The target is an SH3b domain-containing protein from Alphaproteobacteria: MLKSLTTIFTLLLFSSSGLLAQEIGASGNPIPRFVSLKAEKAYMRTGPGRQFPIEWTYKRSGLPLEVVGENGPWRNVRDHEGSTGWMHLRLLSSARTAMIRGGAARLYADPNPTERVTILADEGVIGDILECEANWCELEIAGEHGWIQRGRLWGVYPGEVID

The starting design is a 70-residue minibinder: MDFSKFNLDKIKKAVSKNLNLFQPGEKKGELTVLIILDGKTYAVKIEFKRTKDGDGYYFKILDIQELKKK

Folding the sequences together gives this model.
Amino acid sequence: MLKSLTTIFTLLLFSSSGLLAQEIGASGNPIPRFVSLKAEKAYMRTGPGRQFPIEWTYKRSGLPLEVVGENGPWRNVRDHEGSTGWMHLRLLSSARTAMIRGGAARLYADPNPTERVTILADEGVIGDILECEANWCELEIAGEHGWIQRGRLWGVYPGEVID
Amino acid sequence: MDFSKFNLDKIKKAVSKNLNLFQPGEKKGELTVLIILDGKTYAVKIEFKRTKDGDGYYFKILDIQELKKK
Repeated sequence: MLKSLTTIFTLLLFSSSGLLAQEIGASGNPIPRFVSLKAEKAYMRTGPGRQFPIEWTYKRSGLPLEVVGENGPWRNVRDHEGSTGWMHLRLLSSARTAMIRGGAARLYADPNPTERVTILADEGVIGDILECEANWCELEIAGEHGWIQRGRLWGVYPGEVID
Repeated sequence: MDFSKFNLDKIKKAVSKNLNLFQPGEKKGELTVLIILDGKTYAVKIEFKRTKDGDGYYFKILDIQELKKK
């Protein structure tokens, strides 16, 4: 008569799942994590080494990328379209950036959609993250500042605090 | 300001599209419009005024910069 308790307990443990699970990689940094492309031109390779073929060439400094694995100086990264591959750590920066997604967006003077609009931005525009709190992030783009809801961004996790 | 090195027709279209789609709340002011054209990002600073009937916006381009940071 001990079998029924296990089923109920298992069901309750999965009902509120939504937290990001991160592990500490060999570098001492969390996996997964967001980084940005430092170089103006970067090769993404099929494996962790210069001997592996180049699959993609990225020509967009500041592109937010998700590190999902590590092998020595090599990082397994995922882009905003779901493409994965390996980049050398020297091509990457710990600086945090975000990309506008879900169409064009308004950015506001304060984290409130009734406030003055400071920036109108197309989908795919990249900004430097200055701060993220609650449901909002402040970006800097071309010397201008503006707040946007984090759901409009690729480059941040739900509930992630950035200051 | 000399904007002749830019494709002004494309830039004006993109600015106008953004103003009409995501209208600012003020009757007049300045703001920056970030647009992507042919894989390049432009920051276009504008002065804008709402039409007297409230149906749209007039705008004047104050500055255009191609962003190199990305």

The site centres on target strand residues T118 to A121 and the adjoining loop residue D122. The binder's first strand pairs with this stretch through backbone hydrogen bonds, and its side chains meet a nonpolar patch that includes target A121, V125 and I141. The binder's first helix lies against target L120, while its C-terminal tail reaches target S61. All structures and binding changes here are computed, not measured.

## Variant 1: P24->L and L34->K

Together, P24->L and L34->K are predicted to reduce affinity sharply relative to the starting design. Binder P24, in a loop, only grazes target V117, whereas L34, in the first strand, rests against target I119, A121, V125 and I141. The variant cannot be placed reliably on the target. Burying a charge in that patch is the likely cause, although the two substitutions are not tested separately.

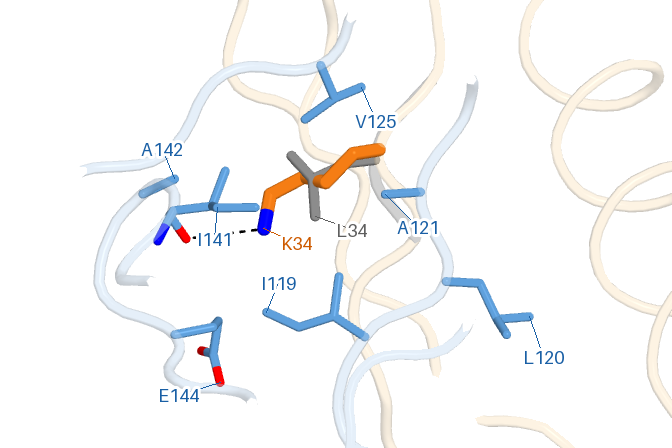
L34->K beside target I119, A121, V125 and I141, with the old side chain gray, the new one orange and target residues blue. Each close-up shows one of several predicted models, with close polar atoms joined by dashes; the text goes by what most predictions agree on, which may be fewer bonds.

## Variant 2: T32->F

With T32->F, predicted binding is steady, and the starting design remains the current lead. Both residues at this first-strand position form backbone hydrogen bonds with target T118 and L120 and touch E144. The aromatic ring appears to add nothing useful.

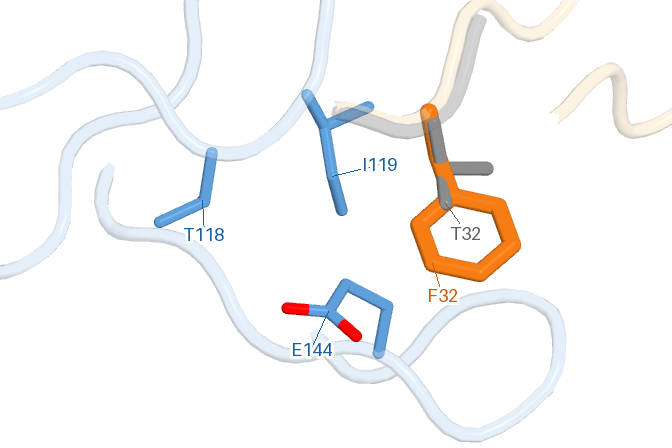
T32->F beside target T118, I119 and E144.

## Variant 3: L34->V

After L34->V, the binder is expected to hold the target more tightly, and this variant becomes the current lead. Valine keeps the backbone bonds to target L120 and D122 and the contacts with A121, V125 and I141, losing only I119. Its compact shape and preference for strands may help in this background.

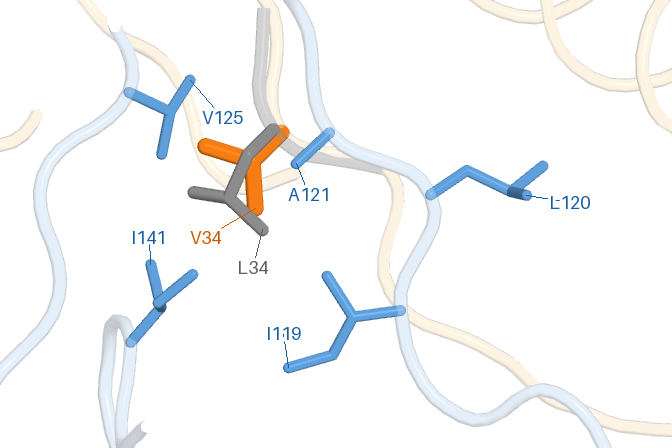
L34->V beside target I119, A121, V125 and I141.

## Variant 4: V34->N

As for V34->N, the binder ends up with far worse predicted binding than the current lead. No dependable bound structure emerges, so the new contacts are unknown. Asparagine is close to valine in size, but its amide would probably lack hydrogen-bond partners among the side chains of target A121, V125 and I141.

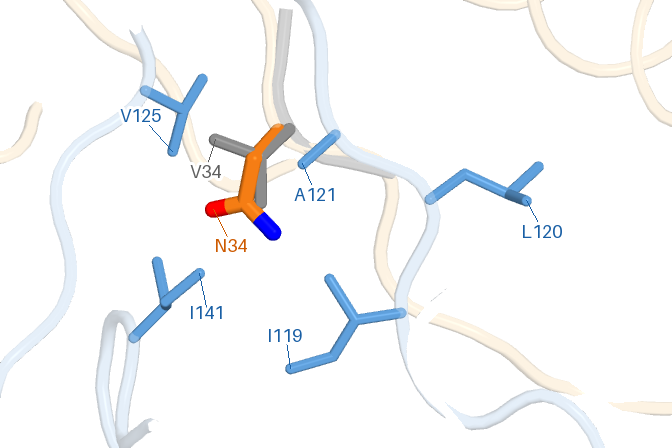
V34->N beside target A121, V125 and I141.

## Variant 5: V34->I

V34->I is predicted to reduce affinity compared with the current lead. Isoleucine retains valine's backbone bonds and meets the same target residues, A121, V125 and I141. The contacts do not explain the loss, though the patch may be sensitive to side-chain shape.

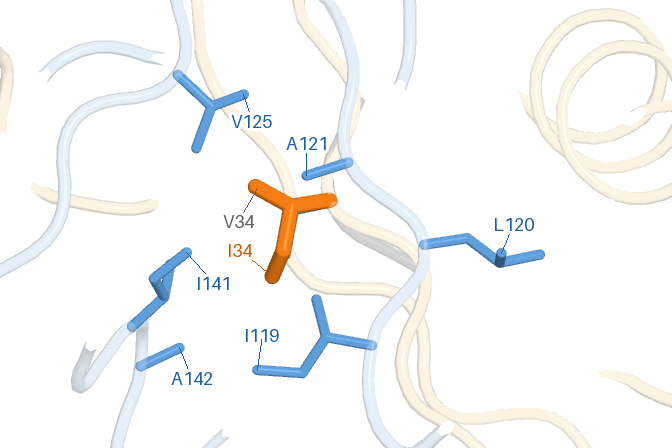
V34->I beside target A121, V125, I141 and A142.

## Variant 6: I36->K

Modelled binding worsens with I36->K, so isoleucine stays. This first-strand position keeps its backbone bond to target D122 and still lies against G124 and V125, but lysine brings a positive charge near target R60. Repulsion may contribute in this background.

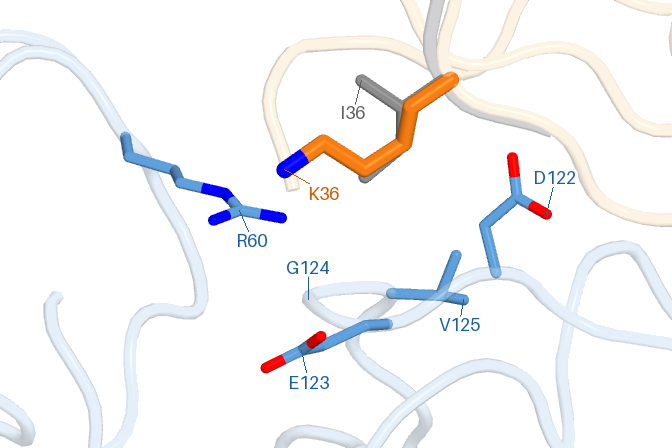
I36->K beside target R60, D122, G124 and V125.

## Variant 7: I35->T and Q65->M

After I35->T and Q65->M, the binder is expected to hold on about as tightly as the current lead, and neither is kept. In the first strand, threonine replaces isoleucine's packing against target D122 with a hydrogen bond, possibly an even trade. Binder position 65, in the third strand, makes only marginal contact with target A142 in either form.

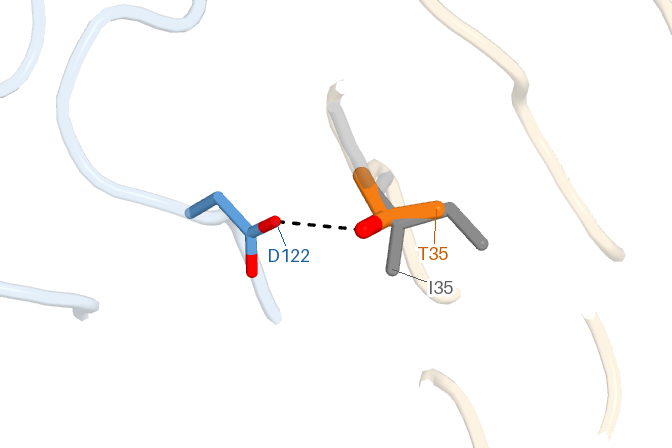
I35->T beside target D122.

## Variant 8: K70->R

With K70->R, the binder ends up binding better in the model, and the substitution is carried forward. In the current lead, the terminal lysine makes a backbone hydrogen bond to target R60. Arginine keeps it, leans on target I126 and forms a salt bridge with D128. Its longer reach and broad charged group plausibly anchor the tail.

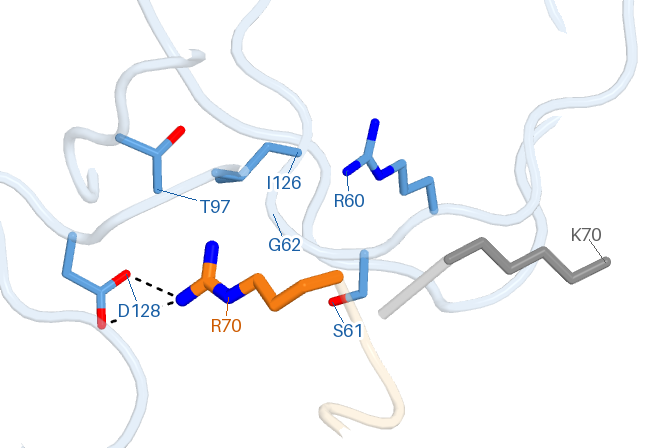
K70->R near target R60, I126 and D128, with the old binder superimposed on the new pose.

## Variant 9: K69->N

K69->N is predicted to enhance affinity and joins the current lead. Lysine at this tail position hardly engages target R60 and S61. Asparagine sits against target E40, hydrogen bonds to it, and pairs its backbone with that of target S61. The shorter side chain may let the tail settle closer to these loops.

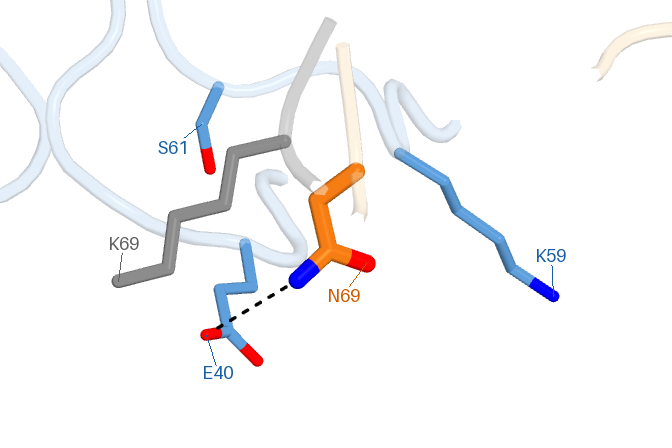
K69->N beside target E40, K59 and S61.

## Variant 10: N18->R and F22->L

Computed binding improves with N18->R and F22->L, and both are carried forward. In the first helix, N18 touches target L120 and hydrogen bonds to D122, whereas R18 forms a salt bridge with D122. In the following loop, position 22 moves from target A104 and R106 to the nonpolar V117 and L120. Binder L21 also gains contacts with target A104 and L120 and a backbone bond to R106. Charge pairing and repacking may both help, but neither substitution can be credited alone.

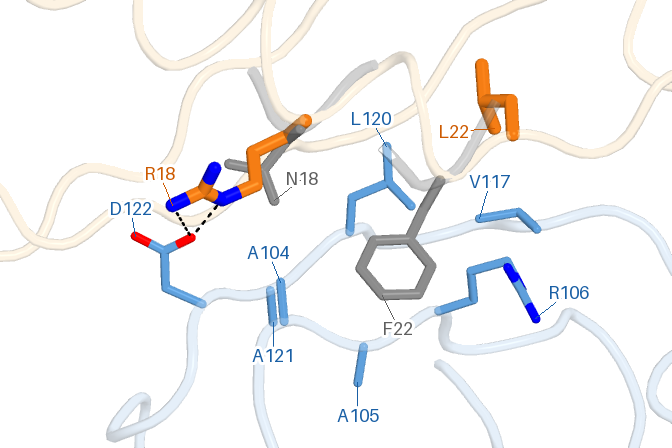
N18->R and F22->L beside target A104, R106, V117, L120 and D122.

## Variant 11: N69->D

After N69->D, the predicted grip on the target is about as tight as the current lead's, and asparagine stays. Aspartate loses the hydrogen bond to target E40 and places a like charge beside it. It still touches E40 and pairs with the target S61 backbone, which suggests that these shared contacts matter more.

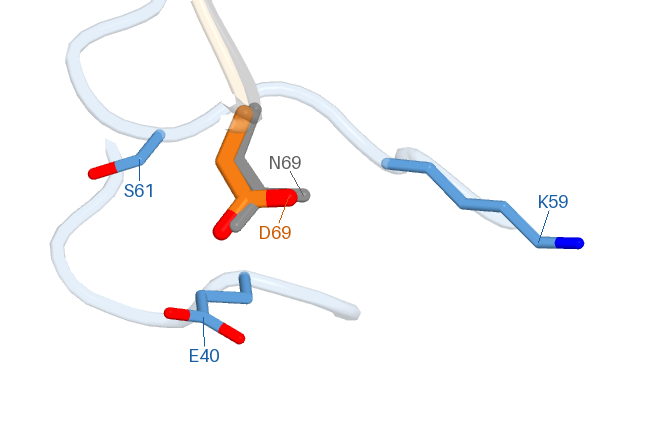
N69->D beside target E40, K59 and S61.

## Variant 12: V34->L

As for V34->L, the binder is modelled to bind about as well as before, and valine is retained. Leucine keeps the strand pairing and the contacts with target A121, V125 and I141. Valine's advantage in variant 3 thus seems to depend on the rest of the binder, for reasons the contacts leave open.

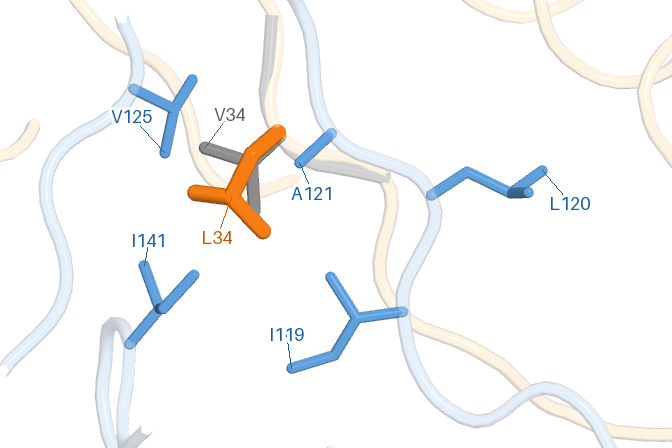
V34->L beside target A121, V125 and I141.

## Variant 13: I36->K

I36->K, applied to the updated lead, is predicted to preserve affinity but is not adopted. Lysine again keeps isoleucine's contacts while approaching target R60. This time binder N69 leaves target E40 and S61 for R60, binder R70 gains a backbone bond with target I126, and binder I35 loses touch with target D122. The shifted tail may offset the penalty seen in variant 6.

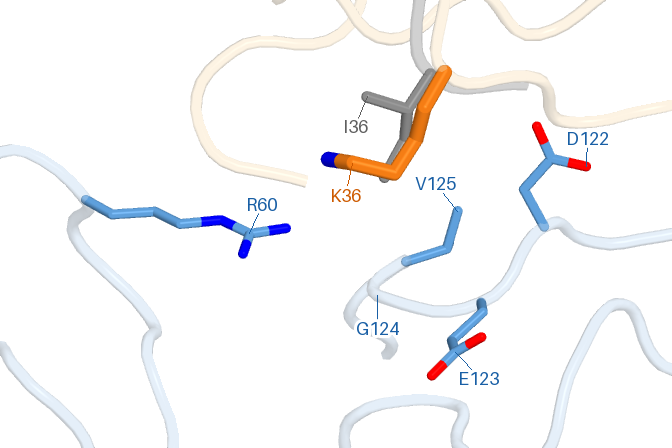
I36->K beside target R60, D122, G124 and V125.

## Variant 14: L21->R

Predicted binding holds steady with L21->R, leaving the current lead unchanged. In the first helix, leucine touches target A104 and L120 and makes a backbone bond to R106, while arginine has no lasting target contact. Those interactions therefore appear dispensable.

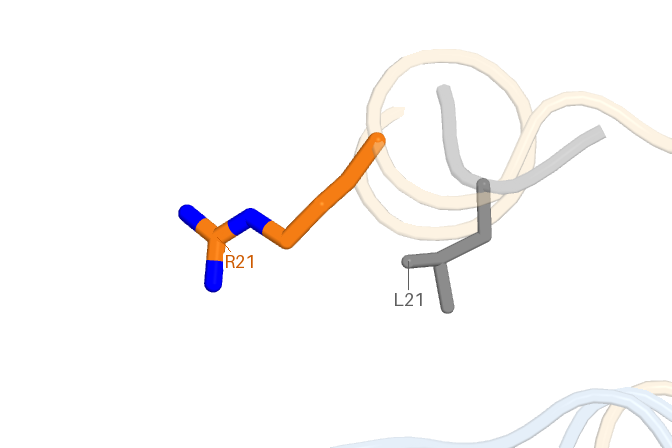
L21->R, with the old binder superimposed on the new pose and no target residue near enough to draw.

## Variant 15: K45->Y and N69->D

After K45->Y and N69->D, the binder is expected to hold on about as firmly as the current lead, and neither is kept. In the second strand, K45 only brushes target E144, whereas tyrosine lies against it and hydrogen bonds to the target A142 backbone. Binder D69 behaves as in variant 11, and binder L31 loses contact with target T118. Since N69->D alone is neutral, tyrosine seems to bring little net benefit.

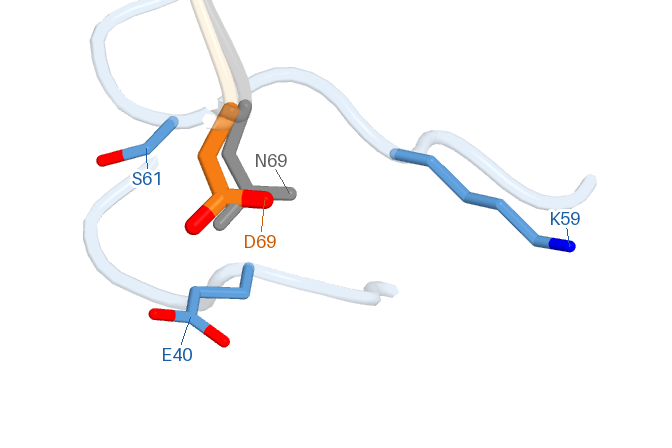
N69->D beside target E40, K59 and S61.

## Variant 16: I35->A

With I35->A, modelled binding ends up much as before, and the current lead stands. Alanine gives up nearly all of isoleucine's contact with target D122. Together with variant 7, this suggests that the side chain here contributes little.

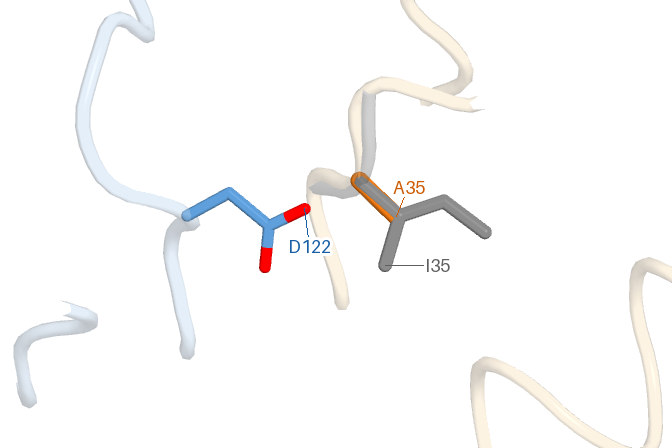
I35->A beside target D122.

## Variant 17: L31->V

L31->V is predicted to preserve affinity and is not carried forward. In the first strand, leucine touches target T118 and L120, while valine touches V117, T118 and I119. One set of largely nonpolar contacts apparently replaces the other.

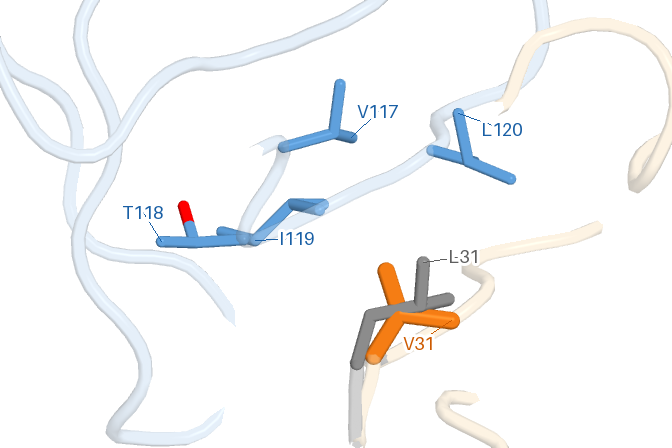
L31->V beside target V117, T118, I119 and L120.

## The resulting design and the target's preferences

The best design carries N18->R, F22->L, L34->V, K69->N and K70->R: MDFSKFNLDKIKKAVSKRLNLLQPGEKKGELTVVIILDGKTYAVKIEFKRTKDGDGYYFKILDIQELKNR

It is predicted to bind far better than the starting design, with a confidently modelled interface.

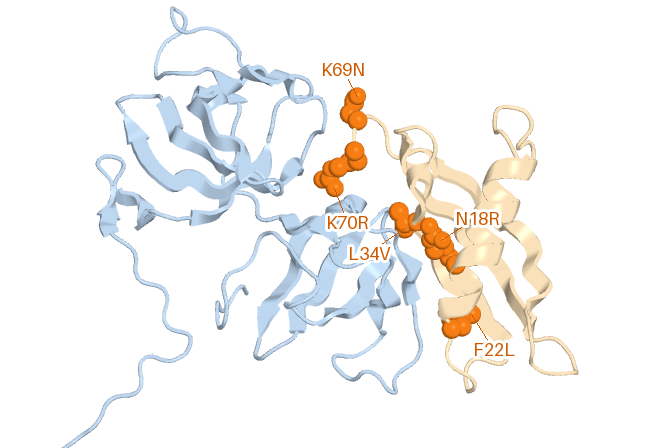
The whole final complex, with the target pale blue, the binder pale orange and side chains that differ from the start as orange spheres.

The predictions favor a binder strand whose positions 32, 34 and 36 make backbone hydrogen bonds along target T118, L120 and D122. Binder position 34 is the most sensitive one tested and calls for a nonpolar side chain against target A121, V125 and I141. Valine is the most consistent choice, leucine matches it in one background, and isoleucine falls short. Asparagine, and probably lysine, should be avoided there. At binder position 36, isoleucine is safer than a lysine near target R60.

In the binder's tail, the predictions favor arginine at 70, reaching target I126 and D128, and a short polar residue at 69, either asparagine or aspartate, whose backbone pairs with target S61. They also favor the combination of arginine at 18, facing target D122, and leucine at 22, against target V117 and L120. Binder positions 21, 31, 32, 35, 45 and 65 tolerate the substitutions tried but show no predicted gain from them.